A tryptophan on a β-strand, next to a tyrosine, was the most distinctive residue of this site on the MATH domain of fnkC, a probable inactive serine/threonine-protein kinase from Dictyostelium discoideum.

Target sequence: NQAFSYSVPMMSKKSEPFISPIFMSCGRKWIIKIYPMGQPSSNYMSVFLEYRDEGEENVHFSLELISQLYPEQSIKYWVQYRFNSKSNSFGYPKFIGVSTLMDPDMGFLVNDTIILNVSI

Starting antibody Fv: VH: EVQLVQSGAEVKKPGSSVKVSCKASGGRLIIYAISWVRQAPGQGLEWMGVINKLQGETNYAQKFQGRVTITADESTSTAYMELSSLRSEDTAVYYCARIGLSRSTSNSWGQGTLVTVSS VL: NFMLTQPHSVSESPGKTVTISCTRSSGDIEIFFVQWYQQRPGSAPTTVIYENNKRPSGVPDRFSGSIDSSSNSASLTISGLKTEDEADYYCQSNGGNINAVVFGGGTKLTVL

Structure prediction before any mutation:
Amino acid sequence: NQAFSYSVPMMSKKSEPFISPIFMSCGRKWIIKIYPMGQPSSNYMSVFLEYRDEGEENVHFSLELISQLYPEQSIKYWVQYRFNSKSNSFGYPKFIGVSTLMDPDMGFLVNDTIILNVSI
Amino acid sequence: EVQLVQSGAEVKKPGSSVKVSCKASGGRLIIYAISWVRQAPGQGLEWMGVINKLQGETNYAQKFQGRVTITADESTSTAYMELSSLRSEDTAVYYCARIGLSRSTSNSWGQGTLVTVSS
Amino acid sequence: NFMLTQPHSVSESPGKTVTISCTRSSGDIEIFFVQWYQQRPGSAPTTVIYENNKRPSGVPDRFSGSIDSSSNSASLTISGLKTEDEADYYCQSNGGNINAVVFGGGTKLTVL
């Protein structure tokens, strides 16, 4: 399992993605891209896994947004995809609505930080 | 724990519509994905569709496309399923359930609503 | 599009073990999680296994789930059978759209 903490200052970051450091999983290089206001731009946060290695890799991975205040409200999606240099990015353009992400009753955003867990 | 409480049984005439409600309770829990599943007498479970407010998606089984409408009211934590152009073969128990997302735990099914379609 | 196929019925004596299979017609069963539901006569279904092999709180450890990739199937195993286990059991999984759900046809378990 890989876990990332991401601080999301939502007021000024409409079109700029958050790009994680390169991490190793299954002997391959990966990054996570998070578009707080969506890709393409929308009222939804987008989350993608990007393959940063040569060759081809067919993987199952999960993307989990942690509810820091209410863990039972954490959201987890599974994705299967065949990554290669031509098709190196895949995920959820509409992972979660920005209004729901910001909703204090949901507990995702705490101290300007979200936690996204990536597995495999 | 989230509890799902459904509206009461209904008797309907062919050609009419029915709207069944499903209220989530157990604090301030917001409905993320609510599926509707029906079960005709002596038959198995049949998925009808789902509303996922987190992703802004509503999906229907092909069999029900055009006849079913699934909605939710976040302010009352209530989901609705409306089935139109009722036929006698629509007589069934209709359930709401938190399924299709792996985070669901025990007893996330509503108690069921019997809809009887008869002349 | 895929189907989940279950045996129509199974039976076994109290204290024994049964296994109910759930075979996926297309796509690899290991890709998406499998859930199992118990439905007693006149009652709503309840979850007995989620995420292939996890038990909700209150479900006895004699209920277990497993995946067999070689046969493209999931299994629900109930050991130490009790008469109260007599029920219909349904497997459930997803296709490419995780919001869309497919149920197996159901298996009637009789405890004799």

All structures and changes in binding described here were predicted, not measured. Numbering is sequential along each chain. Binder residues are labelled heavy or light, and unlabelled residues belong to the target.

Initially, heavy Gln55, heavy Leu101 and light Ile98 surrounded Tyr77, while light Phe33 lay against Trp78. Each step modified the current lead, the best design up to that point.

## Step 1: heavy 55, light 98

Heavy Q55M + light I98F gave a large predicted loss and was discarded. Both original residues had contacted Tyr77, and heavy Gln55 also made a backbone hydrogen bond to Lys94. The variant could not be placed reliably on the target, so neither substitution could be singled out.

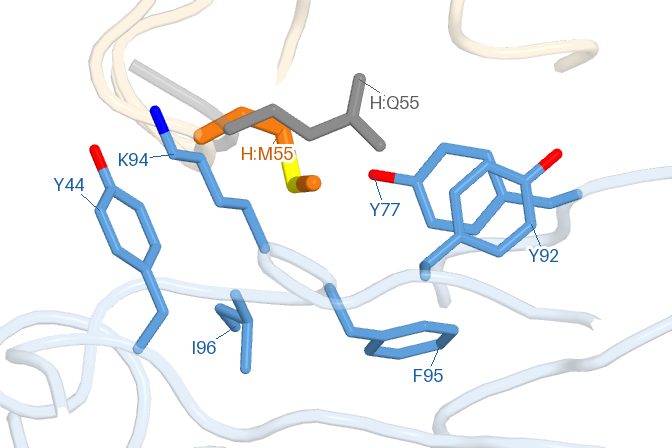
Heavy Q55M near Tyr77 and Lys94, with the old side chain gray, the new one orange and target residues blue. The close-ups each come from a single predicted structure, whose polar contacts are dashed; the text goes by what most predictions agree on, which may be fewer bonds.

## Step 2: heavy 54 and 102

Heavy L54A + S102N slightly outperformed the start in silico and became the current lead. In CDR-H2, heavy Ala54 gave up leucine's contacts with Ile75 and Ile96 but kept the backbone hydrogen bond with Gly97, and heavy Gly56 gained one to Lys94. Heavy Asn102, like the serine, only grazed Lys76. The smaller alanine may have let its loop settle more favorably.

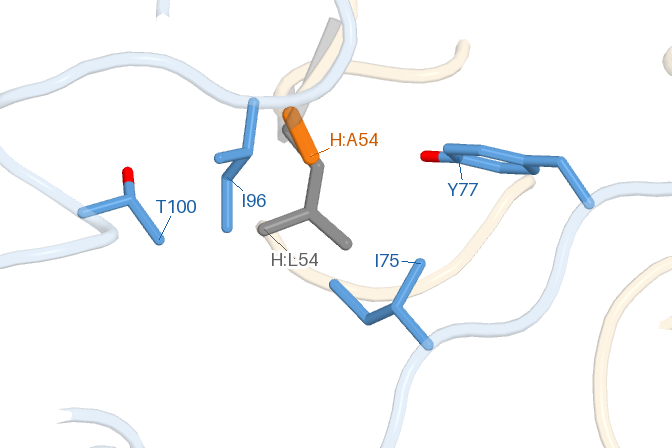
Heavy L54A beside Ile75 and Ile96.

## Step 3: heavy 99, light 94

Heavy I99R + light N94Y brought a slight predicted gain and was kept. Neither position held a steady target contact before or after, suggesting an indirect effect on loop shape. Heavy Leu101 gained packing against Ile75 and a main-chain hydrogen bond with Lys76, and light Phe32 reached Gln80.

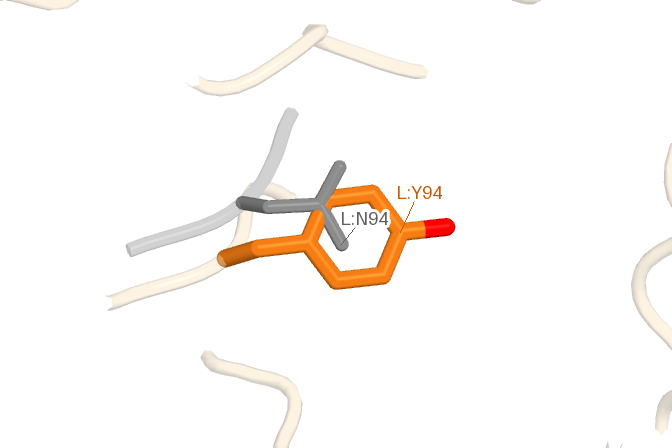
Light N94Y, with no target residue close enough to draw.

## Step 4: heavy 103, light 98

Heavy R103K + light I98P was predicted to be neutral, and the current lead stayed. Heavy Arg103 had rested on Trp78, near the like-charged Lys76, whereas lysine merely brushed Glu64. Light Pro98 exchanged isoleucine's contacts with Tyr77 and Trp78 for Tyr92. Relief of charge repulsion may have balanced the lost packing.

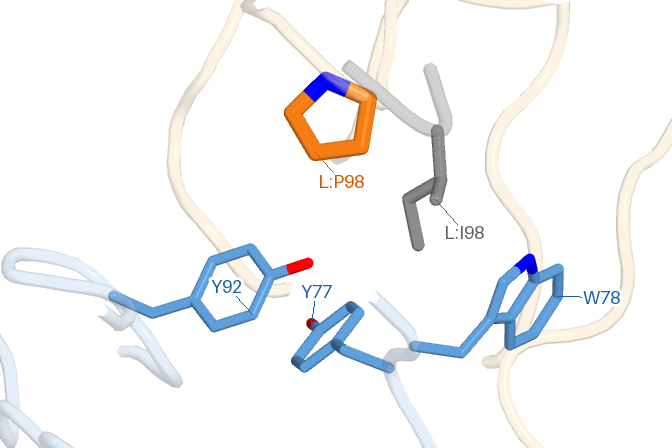
Light I98P with Tyr77, Trp78 and Tyr92.

## Step 5: heavy 56 and 102, light 32 and 98

Heavy G56D + N102T with light F32S + I98P matched the current lead in silico and was not adopted. Heavy Asp56 hydrogen-bonded to Tyr44, replacing glycine's bond to Lys94, and heavy Thr102 settled against Gln73 and Ser74. Light Ser32 lost Gln80, however, and light Pro98 left Tyr77 and Trp78. These changes plausibly cancelled.

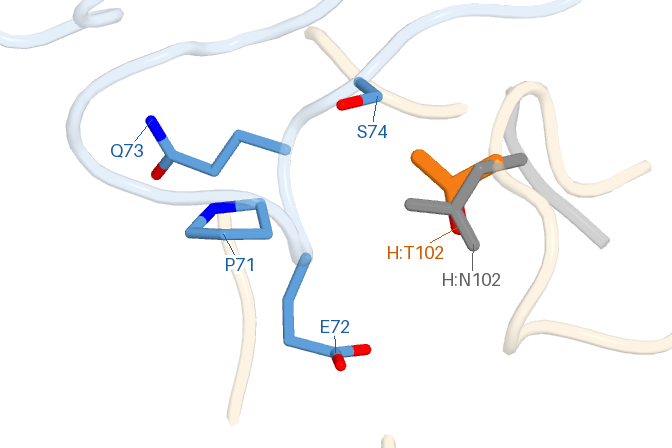
Heavy N102T beside the loop from Pro71 to Ser74.

## Step 6: heavy 52, light 32

Heavy N52I + light F32Y was predicted to be beneficial and was carried forward. In CDR-L1, light Tyr32 kept the ring contact with Gln80 and added a hydrogen bond to it, as a hydroxyl group allows. Heavy position 52 only skimmed Tyr77 with either side chain. The new bond offered a possible explanation, but its contribution was not isolated.

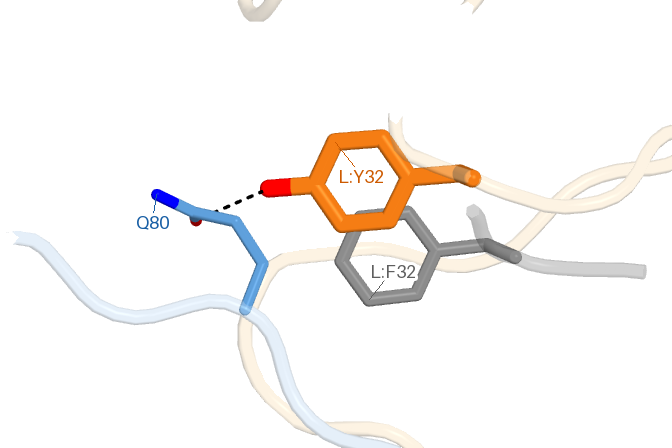
Light F32Y next to Gln80.

## Step 7: heavy 28 and 101

Heavy R28Y + L101V underperformed severely in silico and was dropped. No dependable complex emerged. Heavy Arg28 had been marginal in the current lead, but heavy Leu101 in CDR-H3 had nestled against Ile75 and Tyr77 while pairing its backbone with Lys76. Shorter, β-branched valine may have spoiled that fit, although the tyrosine could also have been responsible.

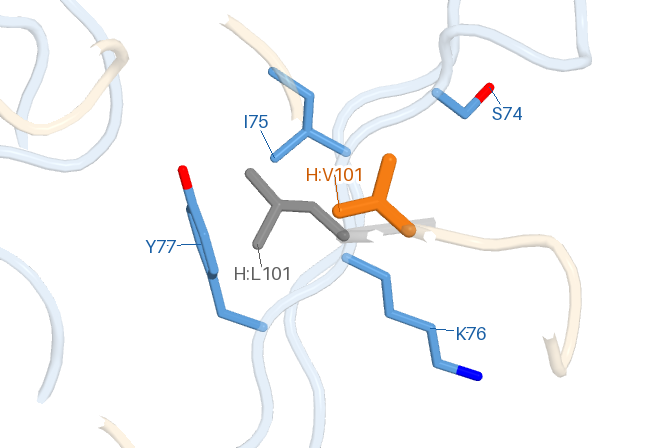
Heavy L101V with Ile75, Lys76 and Tyr77.

## Step 8: heavy 102, light 98

Heavy N102L + light I98A produced a large predicted loss and was rejected. Heavy Asn102 had only approached Glu72 and Ser74, while light Ile98 had leaned on Trp78. Alanine would cover less of that ring, and leucine might suit the polar loop poorly, but without a trustworthy bound structure both ideas remained conjecture.

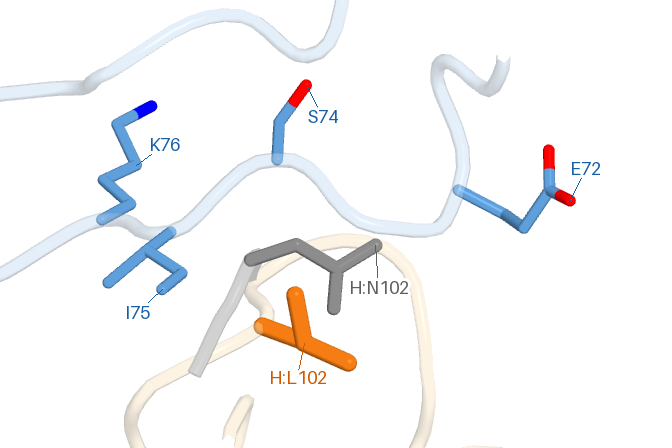
Heavy N102L near Glu72 and Ser74.

## Step 9: heavy 28 and 99

Heavy R28F + R99W left predicted binding essentially unchanged and was not retained. Heavy Phe28 made firmer contact with Gln73 and Met106 than arginine had, while heavy position 99 stayed off the target. Other heavy-chain packing increased, but light Ile31 left His60 and light Ile98 left Trp78, perhaps offsetting it.

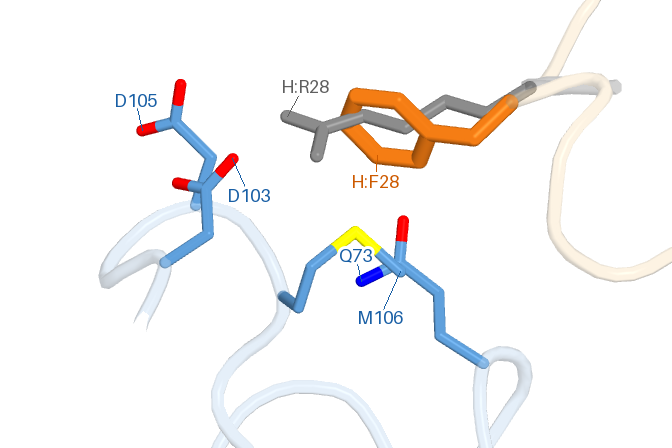
Heavy R28F among Gln73, Asp103, Asp105 and Met106.

## Step 10: heavy 102, light 96

Heavy N102T + light G96D was neutral in silico, so the current lead stood. Heavy Thr102 sat against Glu72 and Gln73, where asparagine had been loosely placed, and light Asp96 remained, like glycine, at the fringe of Gln80. As in step 5, closer packing on this target loop came with no net predicted gain.

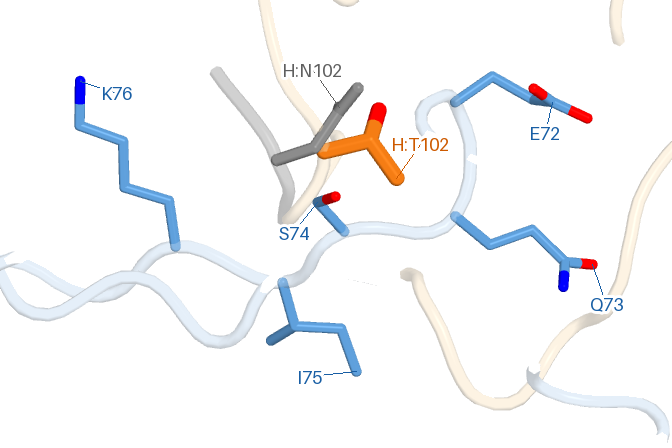
Heavy N102T alongside Glu72 and Gln73.

## Step 11: heavy 28, 30 and 101

Heavy R28Y + I30Y + L101E was predicted to be strongly deleterious and was set aside, with no reliable binding mode. Heavy Ile30 had fitted against Thr100 and Met106, where tyrosine might be too bulky. Replacing heavy Leu101 with glutamate would put a charge against Ile75 and Tyr77, a costly place to shed water. Steps 7 and 11 shared heavy R28Y, however, so the leucine's importance remained an inference.

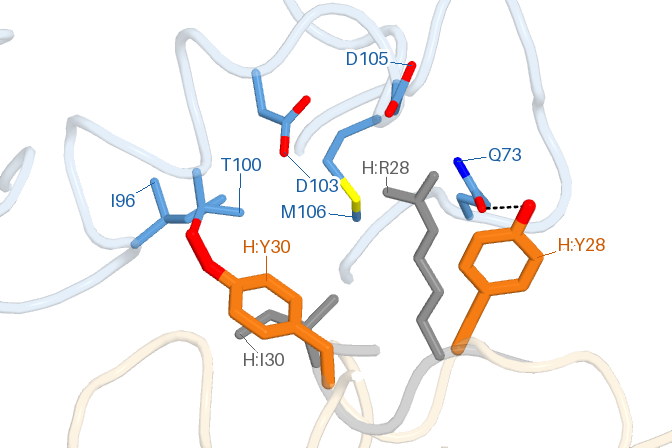
Heavy I30Y + R28Y near Thr100, Asp105 and Met106.

## Step 12: heavy 54, 57, 103 and 107

Heavy A54V + E57V + R103N + N107A probably underperformed in silico and was not kept. Heavy Val54 restored contact with Ile75 and Ile96, but heavy Val57 lost glutamate's salt bridge to Lys94. Heavy Asn103 traded arginine's salt bridge with Glu64 for a hydrogen bond to Lys76, and heavy position 107 stayed uninvolved. The lost charge pairs may have outweighed the new packing.

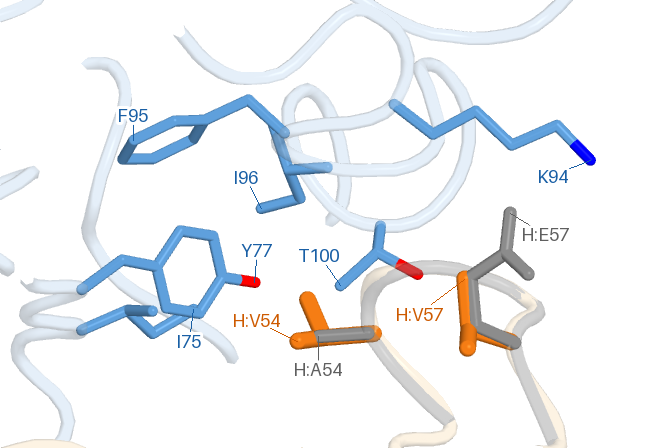
Heavy A54V + E57V with Ile75, Lys94 and Ile96.

## Step 13: heavy 54, light 98

Heavy A54I + light I98M gave a predicted loss, leaving the current lead in place. Heavy Ile54 added packing against Ile75, Ile96 and Thr100 while keeping the Gly97 bond, and light Met98 preserved contact with Trp78. The contacts did not explain the loss, though steps 2 and 12 were also consistent with a preference for a small residue at heavy position 54.

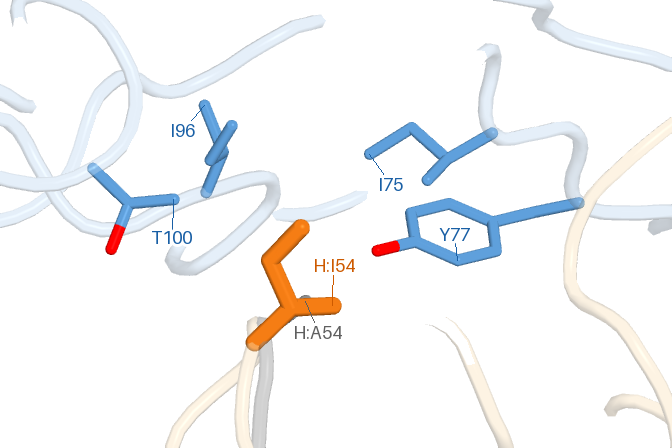
Heavy A54I facing Ile75, Ile96 and Thr100.

## Step 14: light 32 and 98

Light Y32F + I98P was predicted to be neutral and was not taken forward. Light Phe32 still lay against Gln80 but lacked tyrosine's hydrogen bond, and light Pro98 met Trp78 as isoleucine had. Unless proline compensated, that bond mattered less than step 6 had suggested.

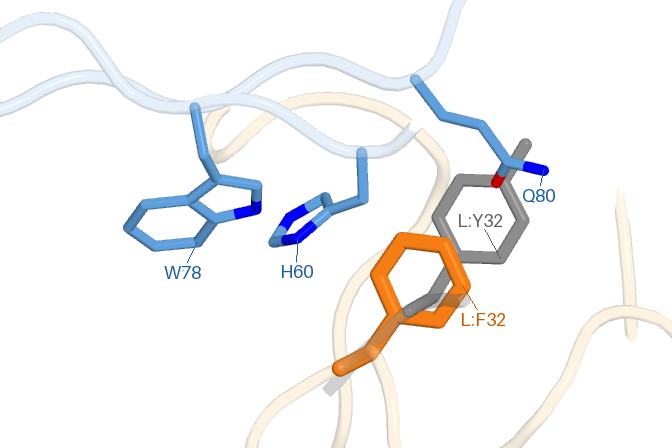
Light Y32F near His60, Trp78 and Gln80.

## Step 15: heavy 56, light 98

Heavy G56W + light I98Y underperformed in silico and was discarded. Heavy Trp56 packed and hydrogen-bonded with Tyr44, which glycine had scarcely reached, and light Tyr98 extended from Trp78 to Val79. Meanwhile, heavy Ala54 lost its backbone bond with Gly97 and light Tyr32 its bond to Gln80. The larger rings may have pushed neighboring residues out of position.

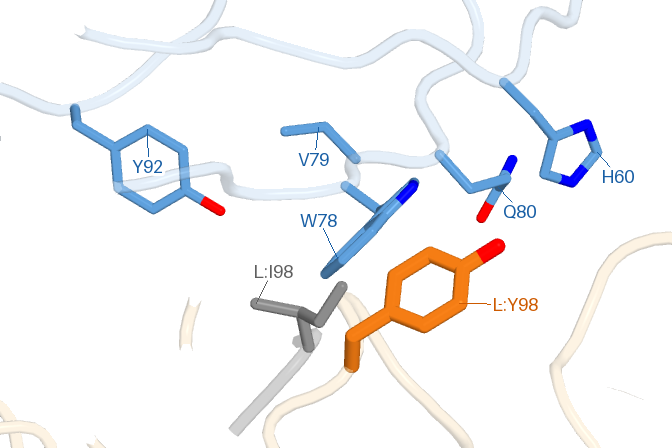
Light I98Y beside Trp78 and Val79.

## Step 16: heavy 104 and 106, light 32

Heavy S104D + S106F with light Y32F yielded a predicted gain and became the current lead. Light Phe32 gave up the hydrogen bond to Gln80 but now contacted His60 and Trp78 as well as Gln80. Neither heavy position engaged the target steadily, before or after. Since light Y32F had been part of a neutral step, the CDR-H3 substitutions may have helped indirectly by reshaping their loop.

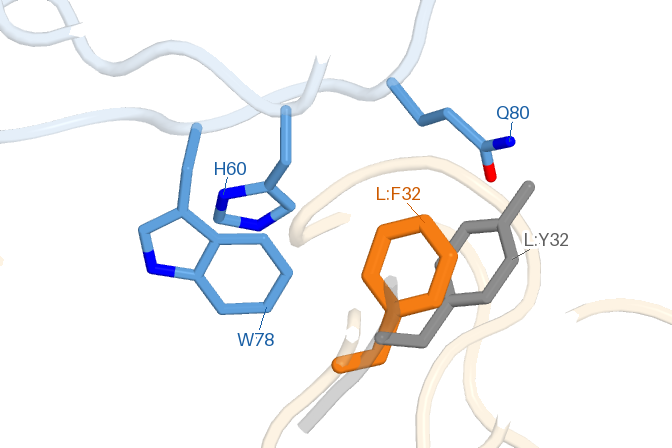
Light Y32F with His60, Trp78 and Gln80.

## Step 17: heavy 31 and 100, light 96 and 98

Heavy I31L + G100R with light G96N + I98D outperformed the current lead in silico and replaced it. Heavy Leu31 reached beyond Gln73 to the hydrophobic Ile75 and Met106. Heavy Arg100, where glycine had made no steady contact, took over hydrogen bonding to the Glu72 backbone from heavy Asn102.

In CDR-L3, light Asn96 kept glycine's backbone pairing with Gln80. Light Asp98 still lay against Trp78 and added hydrogen bonding to its backbone, and heavy Asp104 also bonded to Trp78. An exposed strand offers polar main-chain groups that an isoleucine side chain cannot satisfy, which may explain part of this joint result.

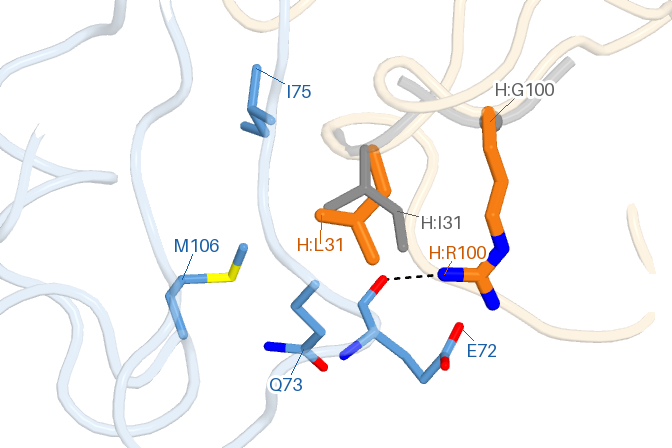
Heavy I31L + G100R with Glu72, Gln73, Ile75 and Met106.

## Step 18: heavy 52, 53, 57 and 103

Heavy I52N + K53L + E57L + R103K made no appreciable difference to predicted binding and was not adopted. Heavy positions 52, 53 and 103 had little or no target contact in either form. Heavy Leu57 lost the Lys94 salt bridge, and backbone bonds from heavy Gly56 and light Asp98 disappeared, while heavy Arg100 gained packing against Glu72. The contacts left unclear why those losses were tolerated.

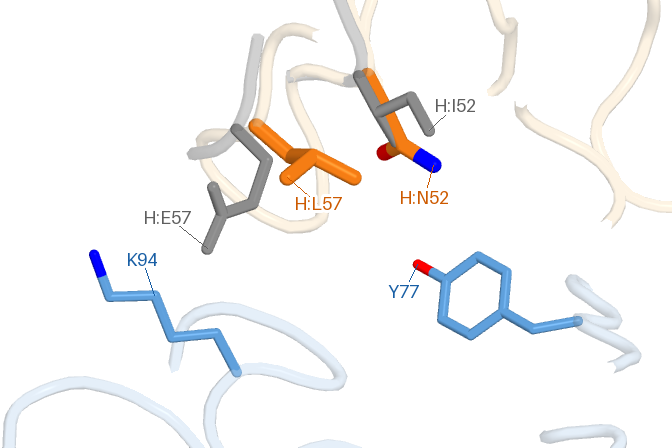
Heavy E57L + I52N near Tyr77 and Lys94.

## Step 19: heavy 57 and 103, light 30

Heavy E57L + R103K with light E30G was predicted to be deleterious and was rejected. Heavy Lys103 and heavy Arg100 formed salt bridges with Glu72, but heavy positions 56 and 57 lost their bonds to Lys94, and CDR-H1 packing against Thr100 and Met106 thinned. Light position 30 had no steady contact either way. Glycine there may have loosened CDR-L1, though other differences from step 18 prevented a firm attribution.

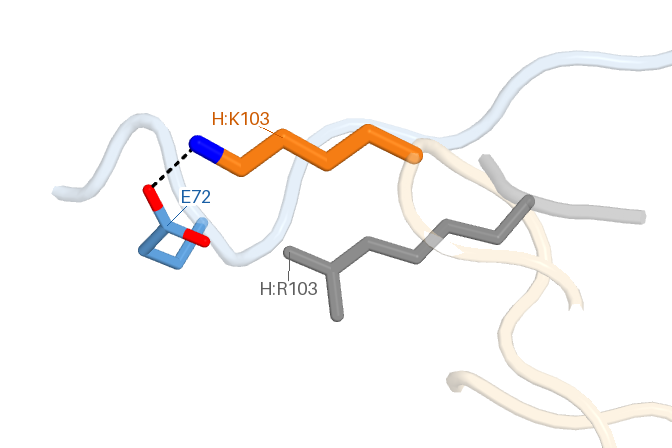
Heavy R103K next to Glu72.

## The final design and what the target favored

The design from step 17 was the best overall, with a large predicted gain over the start. It carried heavy I31L + N52I + L54A + I99R + G100R + S102N + S104D + S106F and light N94Y + G96N + I98D, with light position 32 back at phenylalanine.

Final sequence: VH: EVQLVQSGAEVKKPGSSVKVSCKASGGRLILYAISWVRQAPGQGLEWMGVIIKAQGETNYAQKFQGRVTITADESTSTAYMELSSLRSEDTAVYYCARRRLNRDTFNSWGQGTLVTVSS VL: NFMLTQPHSVSESPGKTVTISCTRSSGDIEIFFVQWYQQRPGSAPTTVIYENNKRPSGVPDRFSGSIDSSSNSASLTISGLKTEDEADYYCQSYGNNDNAVVFGGGTKLTVL

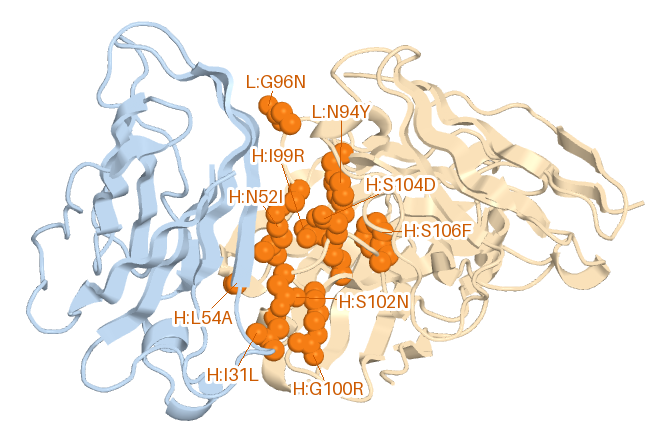
The final complex, with the target pale blue, the binder pale orange and side chains that differ from the start as orange spheres.

The predictions favored a binder that met the strand from Ile75 to Gln80 with both packing and backbone hydrogen bonds. Hydrophobic heavy Leu101 covered Ile75 and Tyr77 and paired with Lys76, while heavy Gln55 flanked Tyr77. Aromatic light Phe32 and light Tyr94 lay against Trp78, and heavy Asp104 hydrogen-bonded to it. Short, polar light Asn96 and light Asp98 paired with the strand's main chain.

Beside the strand, the favored design placed aliphatic residues at heavy positions 30 and 31 against Met106, and heavy Arg100 at the Glu72 backbone. Small residues at heavy positions 54 and 56 accompanied backbone bonds to Gly97 and Lys94. Acidic heavy Glu57 complemented Lys94, although it was dispensable in one combination.

The predictions argued against combinations that replaced heavy Leu101 or heavy Gln55, enlarged heavy Ala54, or put an aromatic ring at light position 98. Because substitutions always came in groups, these preferences remained inferences. Extra packing often brought no predicted gain, and the favored side chains were generally those that fitted while leaving the backbone hydrogen bonds intact.